# Designing a minibinder for 6-phosphogluconolactonase

How can a small helical protein grip a surface made of loops, where prolines sit among charged residues? Proline rings offer nonpolar faces but no backbone NH for hydrogen bonding, while the nearby carboxylates and amines are costly to take out of water without a polar partner. This is the problem posed by a site on an arthropod 6-phosphogluconolactonase, an enzyme of the pentose phosphate pathway.

Target sequence: MEKIEVVDSEEQVVHALVHFVEEKSKAAIAERDRFVIGLSGGSACTFFCKGLPMITSDWTKWKFIFCDERIVPFDDAECTFSVYKNQLFSKIPLTDENFVVIDPSLSAKDAAEDYERKLKALYPDVVGLPKFDFLLVGAGPDGHTCSLFPGHPLLDVTDRWVTSIEDSPKPPPCRVTLTYPIINNALCAAFAFAGAGKADLVKRLLKDKEDLPANRVKPLELLWILDKSAASQL

Starting binder, 72 residues: MSEEEKKLRELAREIGFTEEEIDIIFSDEQLLHYLRIFYKVKEKFPYTDEIKKEVKNWLRKYVKKIKKKLKQ

The two are predicted to dock like this:
Amino acid sequence: MEKIEVVDSEEQVVHALVHFVEEKSKAAIAERDRFVIGLSGGSACTFFCKGLPMITSDWTKWKFIFCDERIVPFDDAECTFSVYKNQLFSKIPLTDENFVVIDPSLSAKDAAEDYERKLKALYPDVVGLPKFDFLLVGAGPDGHTCSLFPGHPLLDVTDRWVTSIEDSPKPPPCRVTLTYPIINNALCAAFAFAGAGKADLVKRLLKDKEDLPANRVKPLELLWILDKSAASQL
Amino acid sequence: MSEEEKKLRELAREIGFTEEEIDIIFSDEQLLHYLRIFYKVKEKFPYTDEIKKEVKNWLRKYVKKIKKKLKQ
């Protein structure tokens, strides 16, 4: 099921996103006693971190993973985990125990294998692919999502949950990323876009329906949250 | 100077680094490794002015860190 929600402003994008997250977190916690959510960097992080403190939840039930991650030291501004930690830990009672984090000291290949082992540990009884409760995804101007870039051979990886890239078209060059099979086995995902700078990308994805990496994200439920400026070319 | 080194120095100039900054990049094995990666990326993927700016911004913070250390 795929839906598009257009709201009036960036502030309303934040509210719509966190409302959707809250709804899914309550359902997951009630049914499975935990909420496993995959995070992305960029504007998705900004919106999520602004919105999450507005809701009430049993934070001990939350487990955060990363849809992709830069293989950089934790003190590098490009480290996605560190950006989330710096914005959330002062506002809600999260600790490092809520997060599944890569080992940035490893080579790209070893970091991906280590991260996959850590993710599999969340799903010890699963044969095959896990069902993440929620994936917060984003897309760049070229239509990439996670670290799945247009024209990159890793778009075709189907035999593992996590893969690595050492030649990312955007810096930092070394990253780990979820693969499409695991992304598309998730219960839901959300894209959130705000501002006129996103209008061309949104047109390419939703009006023109170009075959860009972000358009290959097809979980059980998919929500696109846009403000009017981002939706202006639909 | 090797052909690889000439090509990598030319890429660094294209990105917008000064000759001093380029010398710093070549003095550090990790920075030089990243420059080699971005050379390969340029050959394989679109290498827009926006991407050049992002590469410069990301590498420059490490270049500045090494430059500051050398001035101590």

All structures and binding changes here come from a computational model of the interface, not from measurement.

The binder faces the site with helices 3 and 4 and the loop between them. Opposite lie the target's Asp76, His152 and the stretch from Asp167 to Pro173, which includes Pro169, Lys170, Pro171 and Pro172. Each round makes substitutions in the template, meaning the best design so far, and is judged against it.

## Round 1

Problem: State how Phe38Arg/Val55Lys is predicted to alter the interaction between binder and target.

Solution: The predicted interaction is greatly diminished. In the template, Phe38 on helix 3 lies against the target's Pro171 and Pro173, and Val55 on helix 4 also meets Pro171. The variant has no reliable bound arrangement. Positive charges probably suit these nonpolar rings poorly, though the substitutions cannot be judged separately.

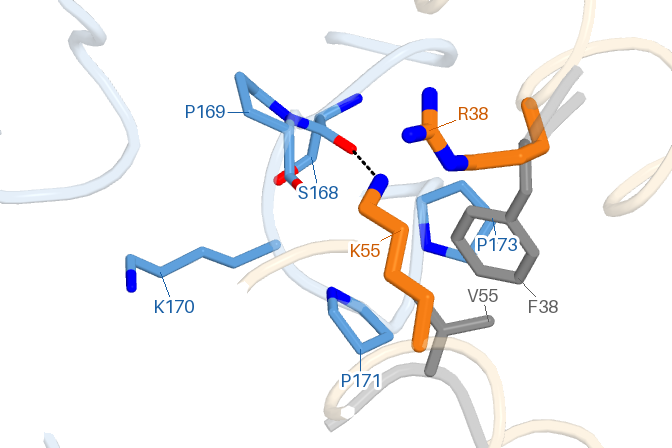
Phe38Arg and Val55Lys near the target's Lys170, Pro171 and Pro173, with old side chains gray, new ones orange and target residues blue. Only one of the repeated predictions is pictured each time, with dashes for its possible hydrogen bonds; a bond that most other predictions lack is treated as absent in the text.

## Round 2

Problem: What is the computed binding verdict on Ile37Thr/Val55Ile?

Solution: Unfavorable, with weaker predicted binding. Thr37 on helix 3 still touches the target's Pro173, as isoleucine does, and Ile55 keeps valine's contact with Pro171. One side chain shrinks and gains a hydroxyl while the other grows, but the unchanged partners do not explain the decline or show which is responsible.

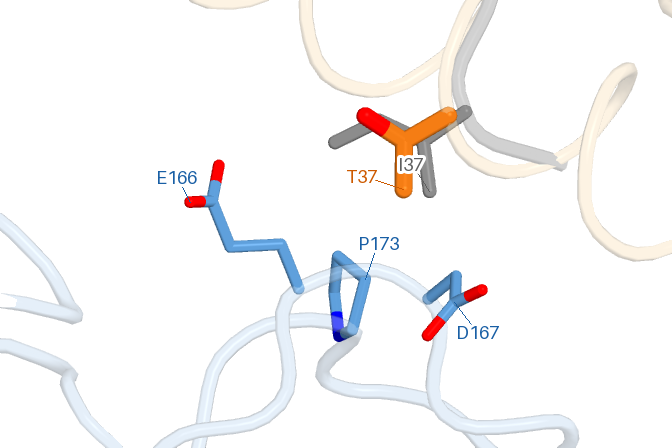
Ile37Thr beside the target's Glu166, Asp167 and Pro173.

## Round 3

Problem: Should we expect Tyr34His/Val41Phe to bind worse than the template?

Solution: Yes, far worse in the prediction. On helix 3 of the template, Tyr34 rests on the target's Pro173, and Val41 fits against Asp167 and Pro169. The model cannot place the variant with confidence. Histidine may cover the proline less well, or phenylalanine may crowd a space that suits valine.

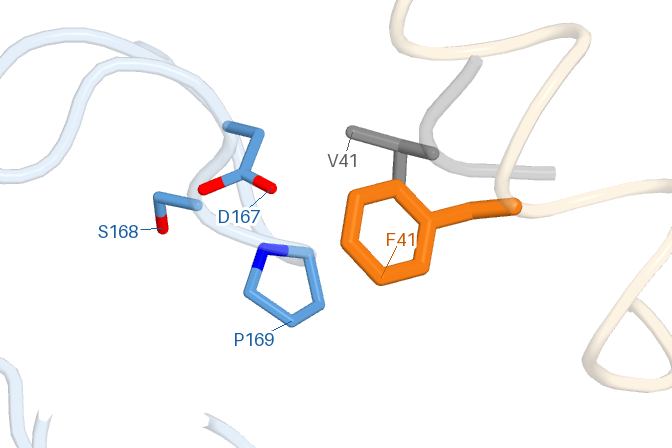
Val41Phe beside the target's Asp167, Ser168 and Pro169.

## Round 4

Problem: Is Glu54Tyr predicted to be a stronger binder than the template?

Solution: No, it is predicted to be weaker. Glu54 on helix 4 forms a salt bridge with the target's Lys170 and leans on Pro171. Tyrosine touches both residues but has no negative charge, suggesting that nonpolar contact does not make up for the lost ion pair.

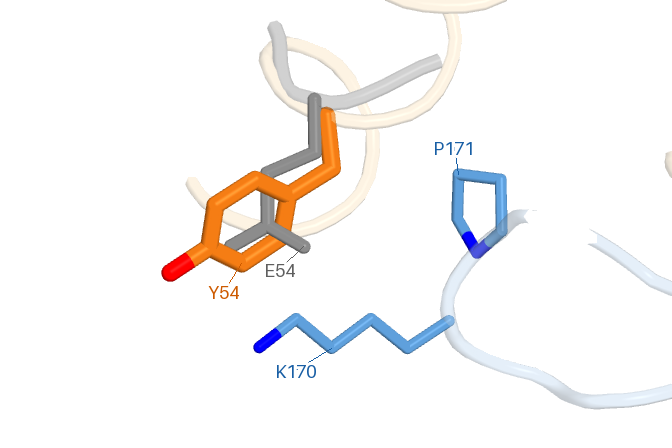
Glu54Tyr beside the target's Lys170 and Pro171.

## Round 5

Problem: Is modelled binding better after Phe38Leu/Lys44Asp, or not?

Solution: It is not; the modelled binding is much worse. Leucine removes the aromatic ring facing the target's Pro171 and Pro173. Aspartate reverses the charge of Lys44 on helix 3, the salt-bridge partner of the target's Asp167. No dependable complex emerges, and poorer packing, charge repulsion or both could be the cause.

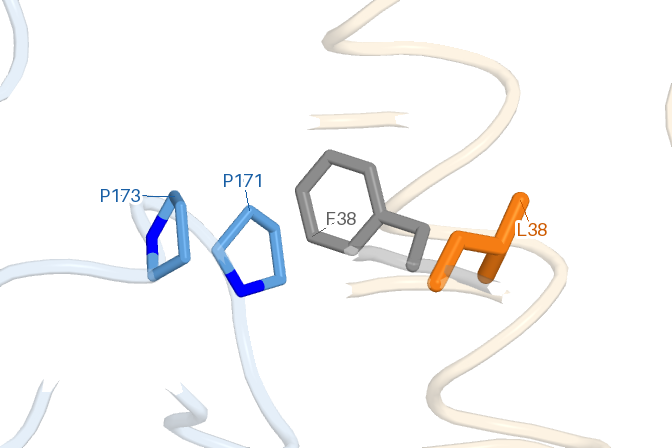
Phe38Leu beside the target's Pro171 and Pro173.

## Round 6

Problem: How does Tyr62Trp compare with the template in predicted affinity?

Solution: It matches the template closely. Tyr62 on helix 4 hydrogen-bonds to the target's Asp76, whereas tryptophan finds no lasting partner. Elsewhere, the binder's Ile37 gains contact with Asp167, which may offset the loss. The template is kept.

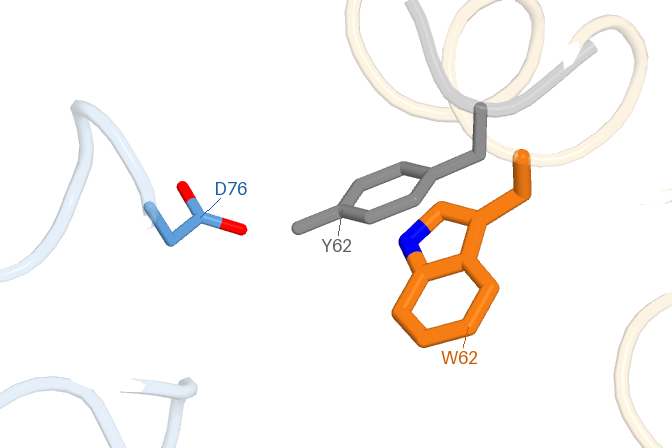
Tyr62Trp near the target's Asp76.

## Round 7

Problem: State the expected effect of Ile37Asp on the interaction.

Solution: The interaction is expected to be sharply diminished. Ile37 lies against the target's Pro173, and with aspartate there the model finds no convincing way to dock the binder. The likely difficulty is a carboxylate placed beside a nonpolar ring and near the target's acidic Glu166 and Asp167.

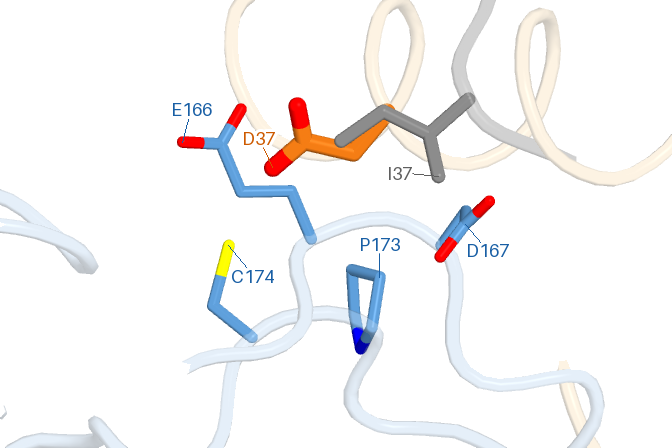
Ile37Asp near the target's Glu166, Asp167, Pro173 and Cys174.

## Round 8

Problem: What binding verdict does the model give Phe38Leu/Phe45Arg?

Solution: Unfavorable: the modelled binding is weaker. Leu38 keeps the target's Pro173 but loses Pro171. In the binder's loop, Phe45 sits against the target's His152 and Pro169, while Arg45 instead forms a salt bridge with Asp167 and a hydrogen bond to its backbone.

The rest of the interface shifts too. The binder's Ile37, Lys44 and Trp58 gain packing against Cys174, Asp167 and Val72, respectively, while Tyr34 leaves Pro173 and Val41 leaves Pro169. Taken together, the new contacts seem a poor exchange for coverage of the prolines.

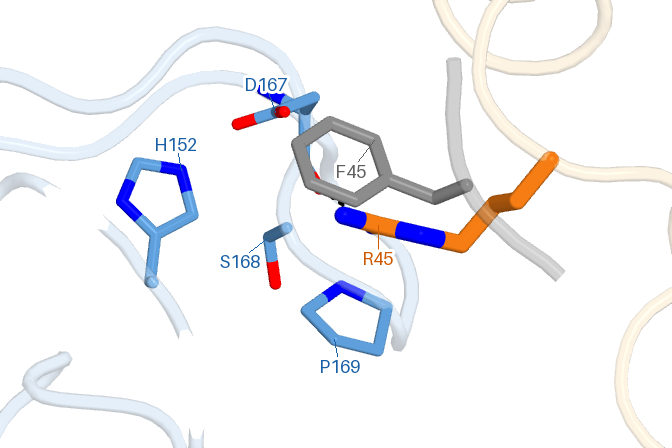
Phe45Arg near the target's His152, Asp167 and Pro169, with the old binder laid onto the new pose.

## Round 9

Problem: In deciding which design to keep, should we expect Phe38Tyr/Lys61Gln to bind worse than the template?

Solution: No, it is predicted to bind better. Tyr38 preserves the ring contact with the target's Pro171 and Pro173 and adds a hydroxyl. On helix 4, Gln61 replaces lysine's salt bridge to Asp76 with a neutral hydrogen bond. The binder's Trp58 also hydrogen-bonds to Asp76 in this design. A better arrangement of donors around that carboxylate may help, but neither substitution is tested alone here. Both are carried forward in the new template.

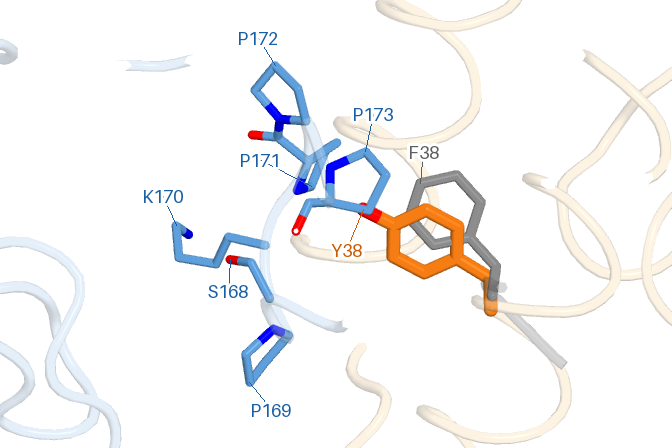
Phe38Tyr beside the target's Ser168, Lys170, Pro171 and Pro173.

## Round 10

Problem: Does the model make Ile37Asn/Trp58Phe a stronger binder than the template?

Solution: No, it comes out far weaker in the model. Trp58 on helix 4 spans the target's Pro171, Pro172 and Pro173 while hydrogen-bonding to Asp76. Phenylalanine is smaller and lacks the indole NH, and asparagine puts a polar amide where Ile37 meets Pro173. Either could contribute, and the variant's position on the target is too uncertain to trace new contacts.

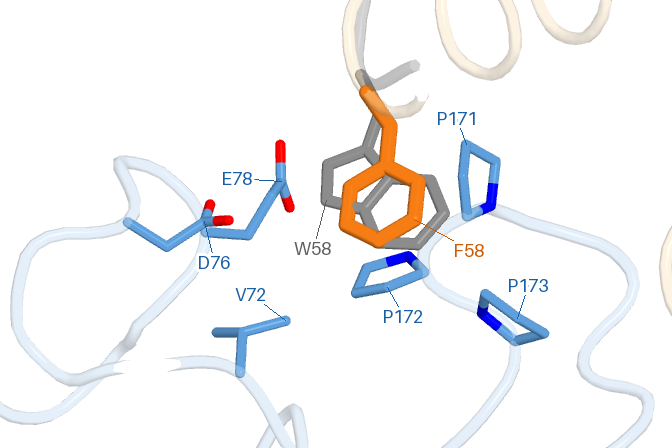
Trp58Phe near the target's Asp76, Glu78, Pro171, Pro172 and Pro173.

## Round 11

Problem: Does Tyr62Phe improve predicted binding, or not?

Solution: It does not; predicted binding is worse. Without the hydroxyl, residue 62 loses its hydrogen bond to the target's Asp76 and has no persistent contact. The binder's Trp58 and Gln61 lose their bonds to Asp76 as well. Tyr62 may help organize this cluster, although the neutral result for tryptophan in the earlier template suggests that its own bond is not always needed.

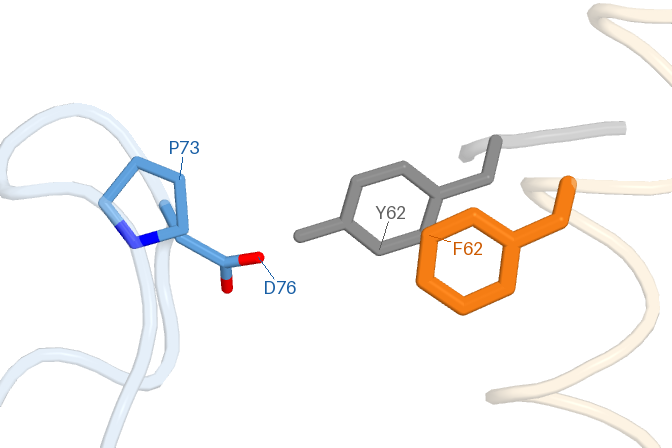
Tyr62Phe near the target's Pro73 and Asp76.

## Round 12

Problem: How does the computed affinity of Tyr38Phe/Val41Ile compare with that of the template?

Solution: The two are computed to be about equal. Phe38 covers the target's Pro171 and Pro173 as tyrosine does, and Ile41 keeps valine's contacts with Asp167 and Pro169. This hints that the ring at 38 matters more than its hydroxyl in this template, although opposing effects could cancel. Tyr38 and Val41 stay.

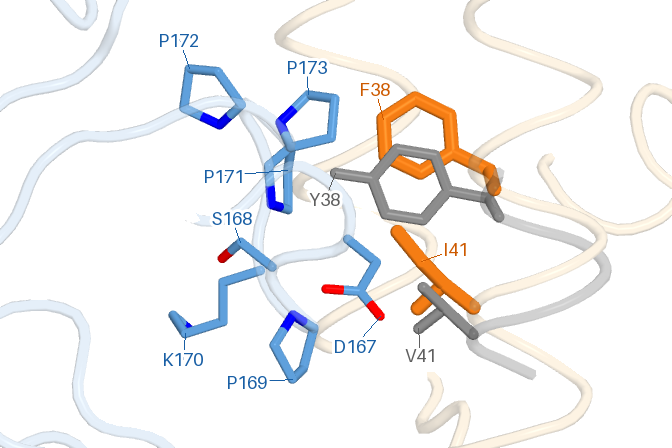
Tyr38Phe and Val41Ile along the target's loop from Asp167 to Pro173.

## Round 13

Problem: State how Ile37Thr alters the modelled interaction.

Solution: The modelled interaction is enhanced. Ile37 touches the target's Pro173, whereas Thr37 lies against Asp167. In this design the neighboring Tyr38 also hydrogen-bonds to the backbone of the target's Ser168 and Lys170. A small, uncharged, branched residue may let helix 3 settle more closely against the loop.

Round 2 includes the same substitution with a poorer result, but alongside Val55Ile and in a different template, so context appears to matter. Thr37 joins Tyr38 and Gln61 in the new template.

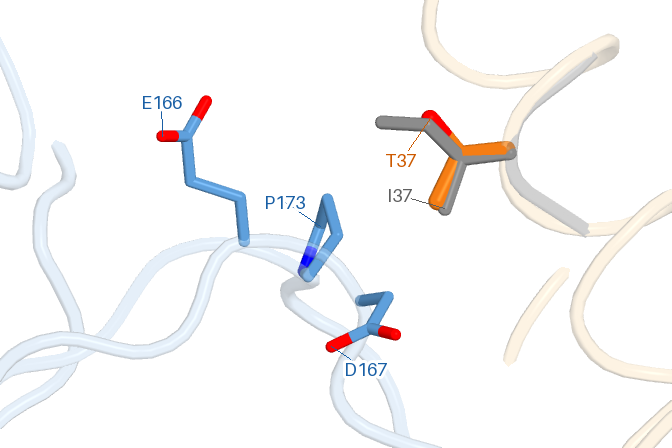
Ile37Thr with the target's Glu166, Asp167 and Pro173.

## Round 14

Problem: What is the predicted binding verdict on Tyr38Asn?

Solution: Strongly unfavorable, with much weaker predicted binding. Asparagine loses tyrosine's bonds to the target's Ser168 and Lys170 backbone, leaves Pro171 and only grazes Pro173. The binder's Tyr34 also parts from Pro173, and Phe45 from His152. New packing of Lys44 and Phe45 against Asp167, and of Gln61 against Asp76, does not compensate. A short amide apparently offers neither the reach nor the flat face of an aromatic ring.

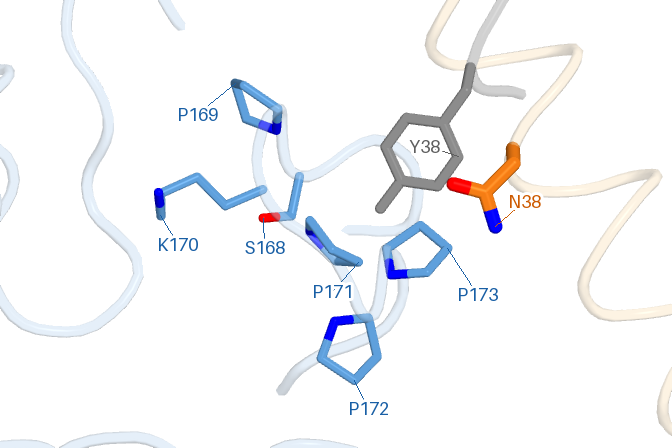
Tyr38Asn beside the target's Ser168, Lys170, Pro171 and Pro173.

## Round 15

Problem: Is Ile51Phe expected to bind worse than the template?

Solution: Yes, it is expected to bind far worse. Residue 51 on helix 4 only brushes the target's Pro169, whether it is isoleucine or phenylalanine. However, the binder's Tyr38 loses its hydrogen bonds to the Ser168 and Lys170 backbone. The harm is probably indirect, with the bulkier ring disturbing the binder's own packing and the placement of Tyr38.

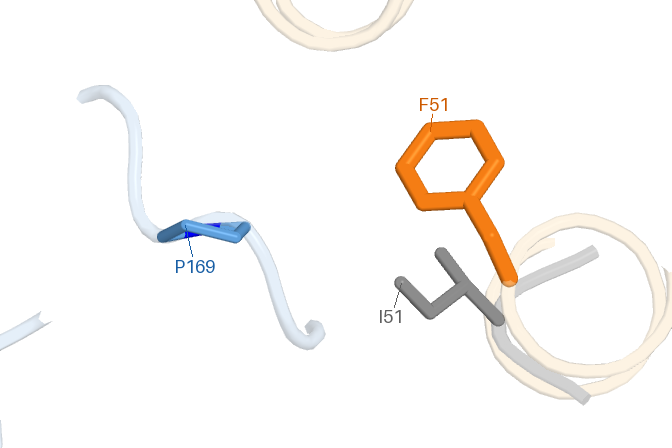
Ile51Phe near the target's Pro169.

## Round 16

Problem: Is Glu54Tyr a stronger binder than the present template, according to the model?

Solution: No, the model again makes it weaker. As in round 4, tyrosine touches the target's Lys170 and Pro171 but gives up glutamate's salt bridge. The binder's Ile51 gains contact with Lys170, while Tyr38 loses its bond to that residue's backbone. The same result in two templates supports a preference for negative charge here, and Glu54 stays.

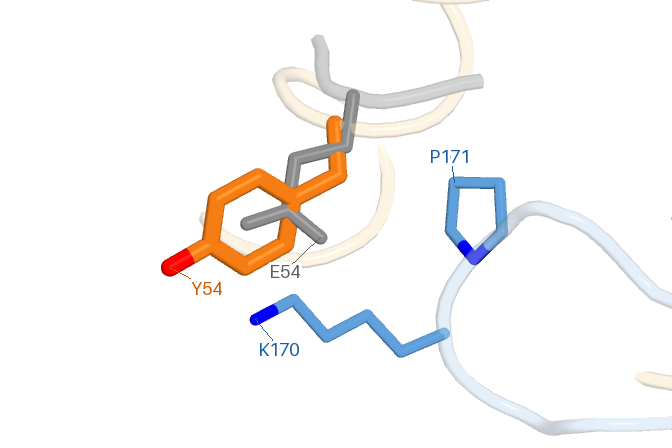
Glu54Tyr with the target's Lys170 and Pro171.

## What the target wants from a binder

The best design is the template from round 13, carrying Ile37Thr/Phe38Tyr/Lys61Gln. It is predicted to bind far better than the starting binder, and its interface is modelled with confidence.

Final sequence: MSEEEKKLRELAREIGFTEEEIDIIFSDEQLLHYLRTYYKVKEKFPYTDEIKKEVKNWLRQYVKKIKKKLKQ

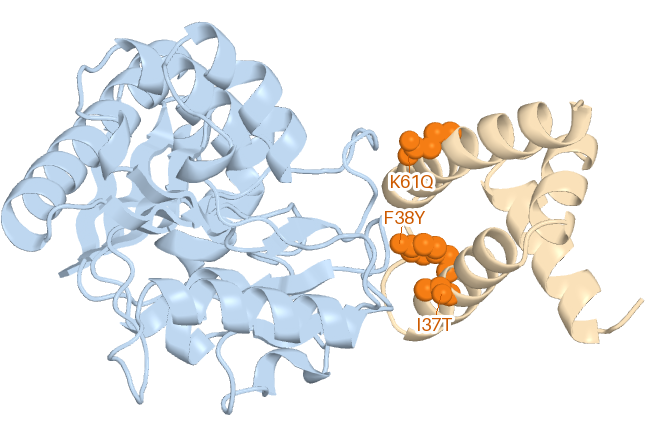
The whole final complex, with the target pale blue, the binder pale orange and the side chains changed by Ile37Thr, Phe38Tyr and Lys61Gln as orange spheres.

The predictions favor aromatic coverage of the target's prolines. The binder's Tyr38 and Trp58 cover the run from Pro171 to Pro173, flanked by Tyr34 on Pro173 and Phe45 on His152 and Pro169. The evidence is clearest at 38, where tyrosine also reaches the target's backbone; the other rings are changed only in pairs of substitutions. Compact aliphatic residues complete the packing: valine or perhaps isoleucine at 41, and valine at 55.

Around the prolines, the predictions favor well-placed polar groups: Glu54 opposite the target's Lys170, neutral donors from Trp58, Gln61 and Tyr62 around Asp76, and a small, uncharged Thr37 beside Asp167.

They disfavor negative charge at 37, a short polar residue at 38, a bulky ring at 51, and the replacement of Glu54 by tyrosine or Tyr62 by phenylalanine. Every variant that puts a new charge on a proline-facing position also fares worse in the model.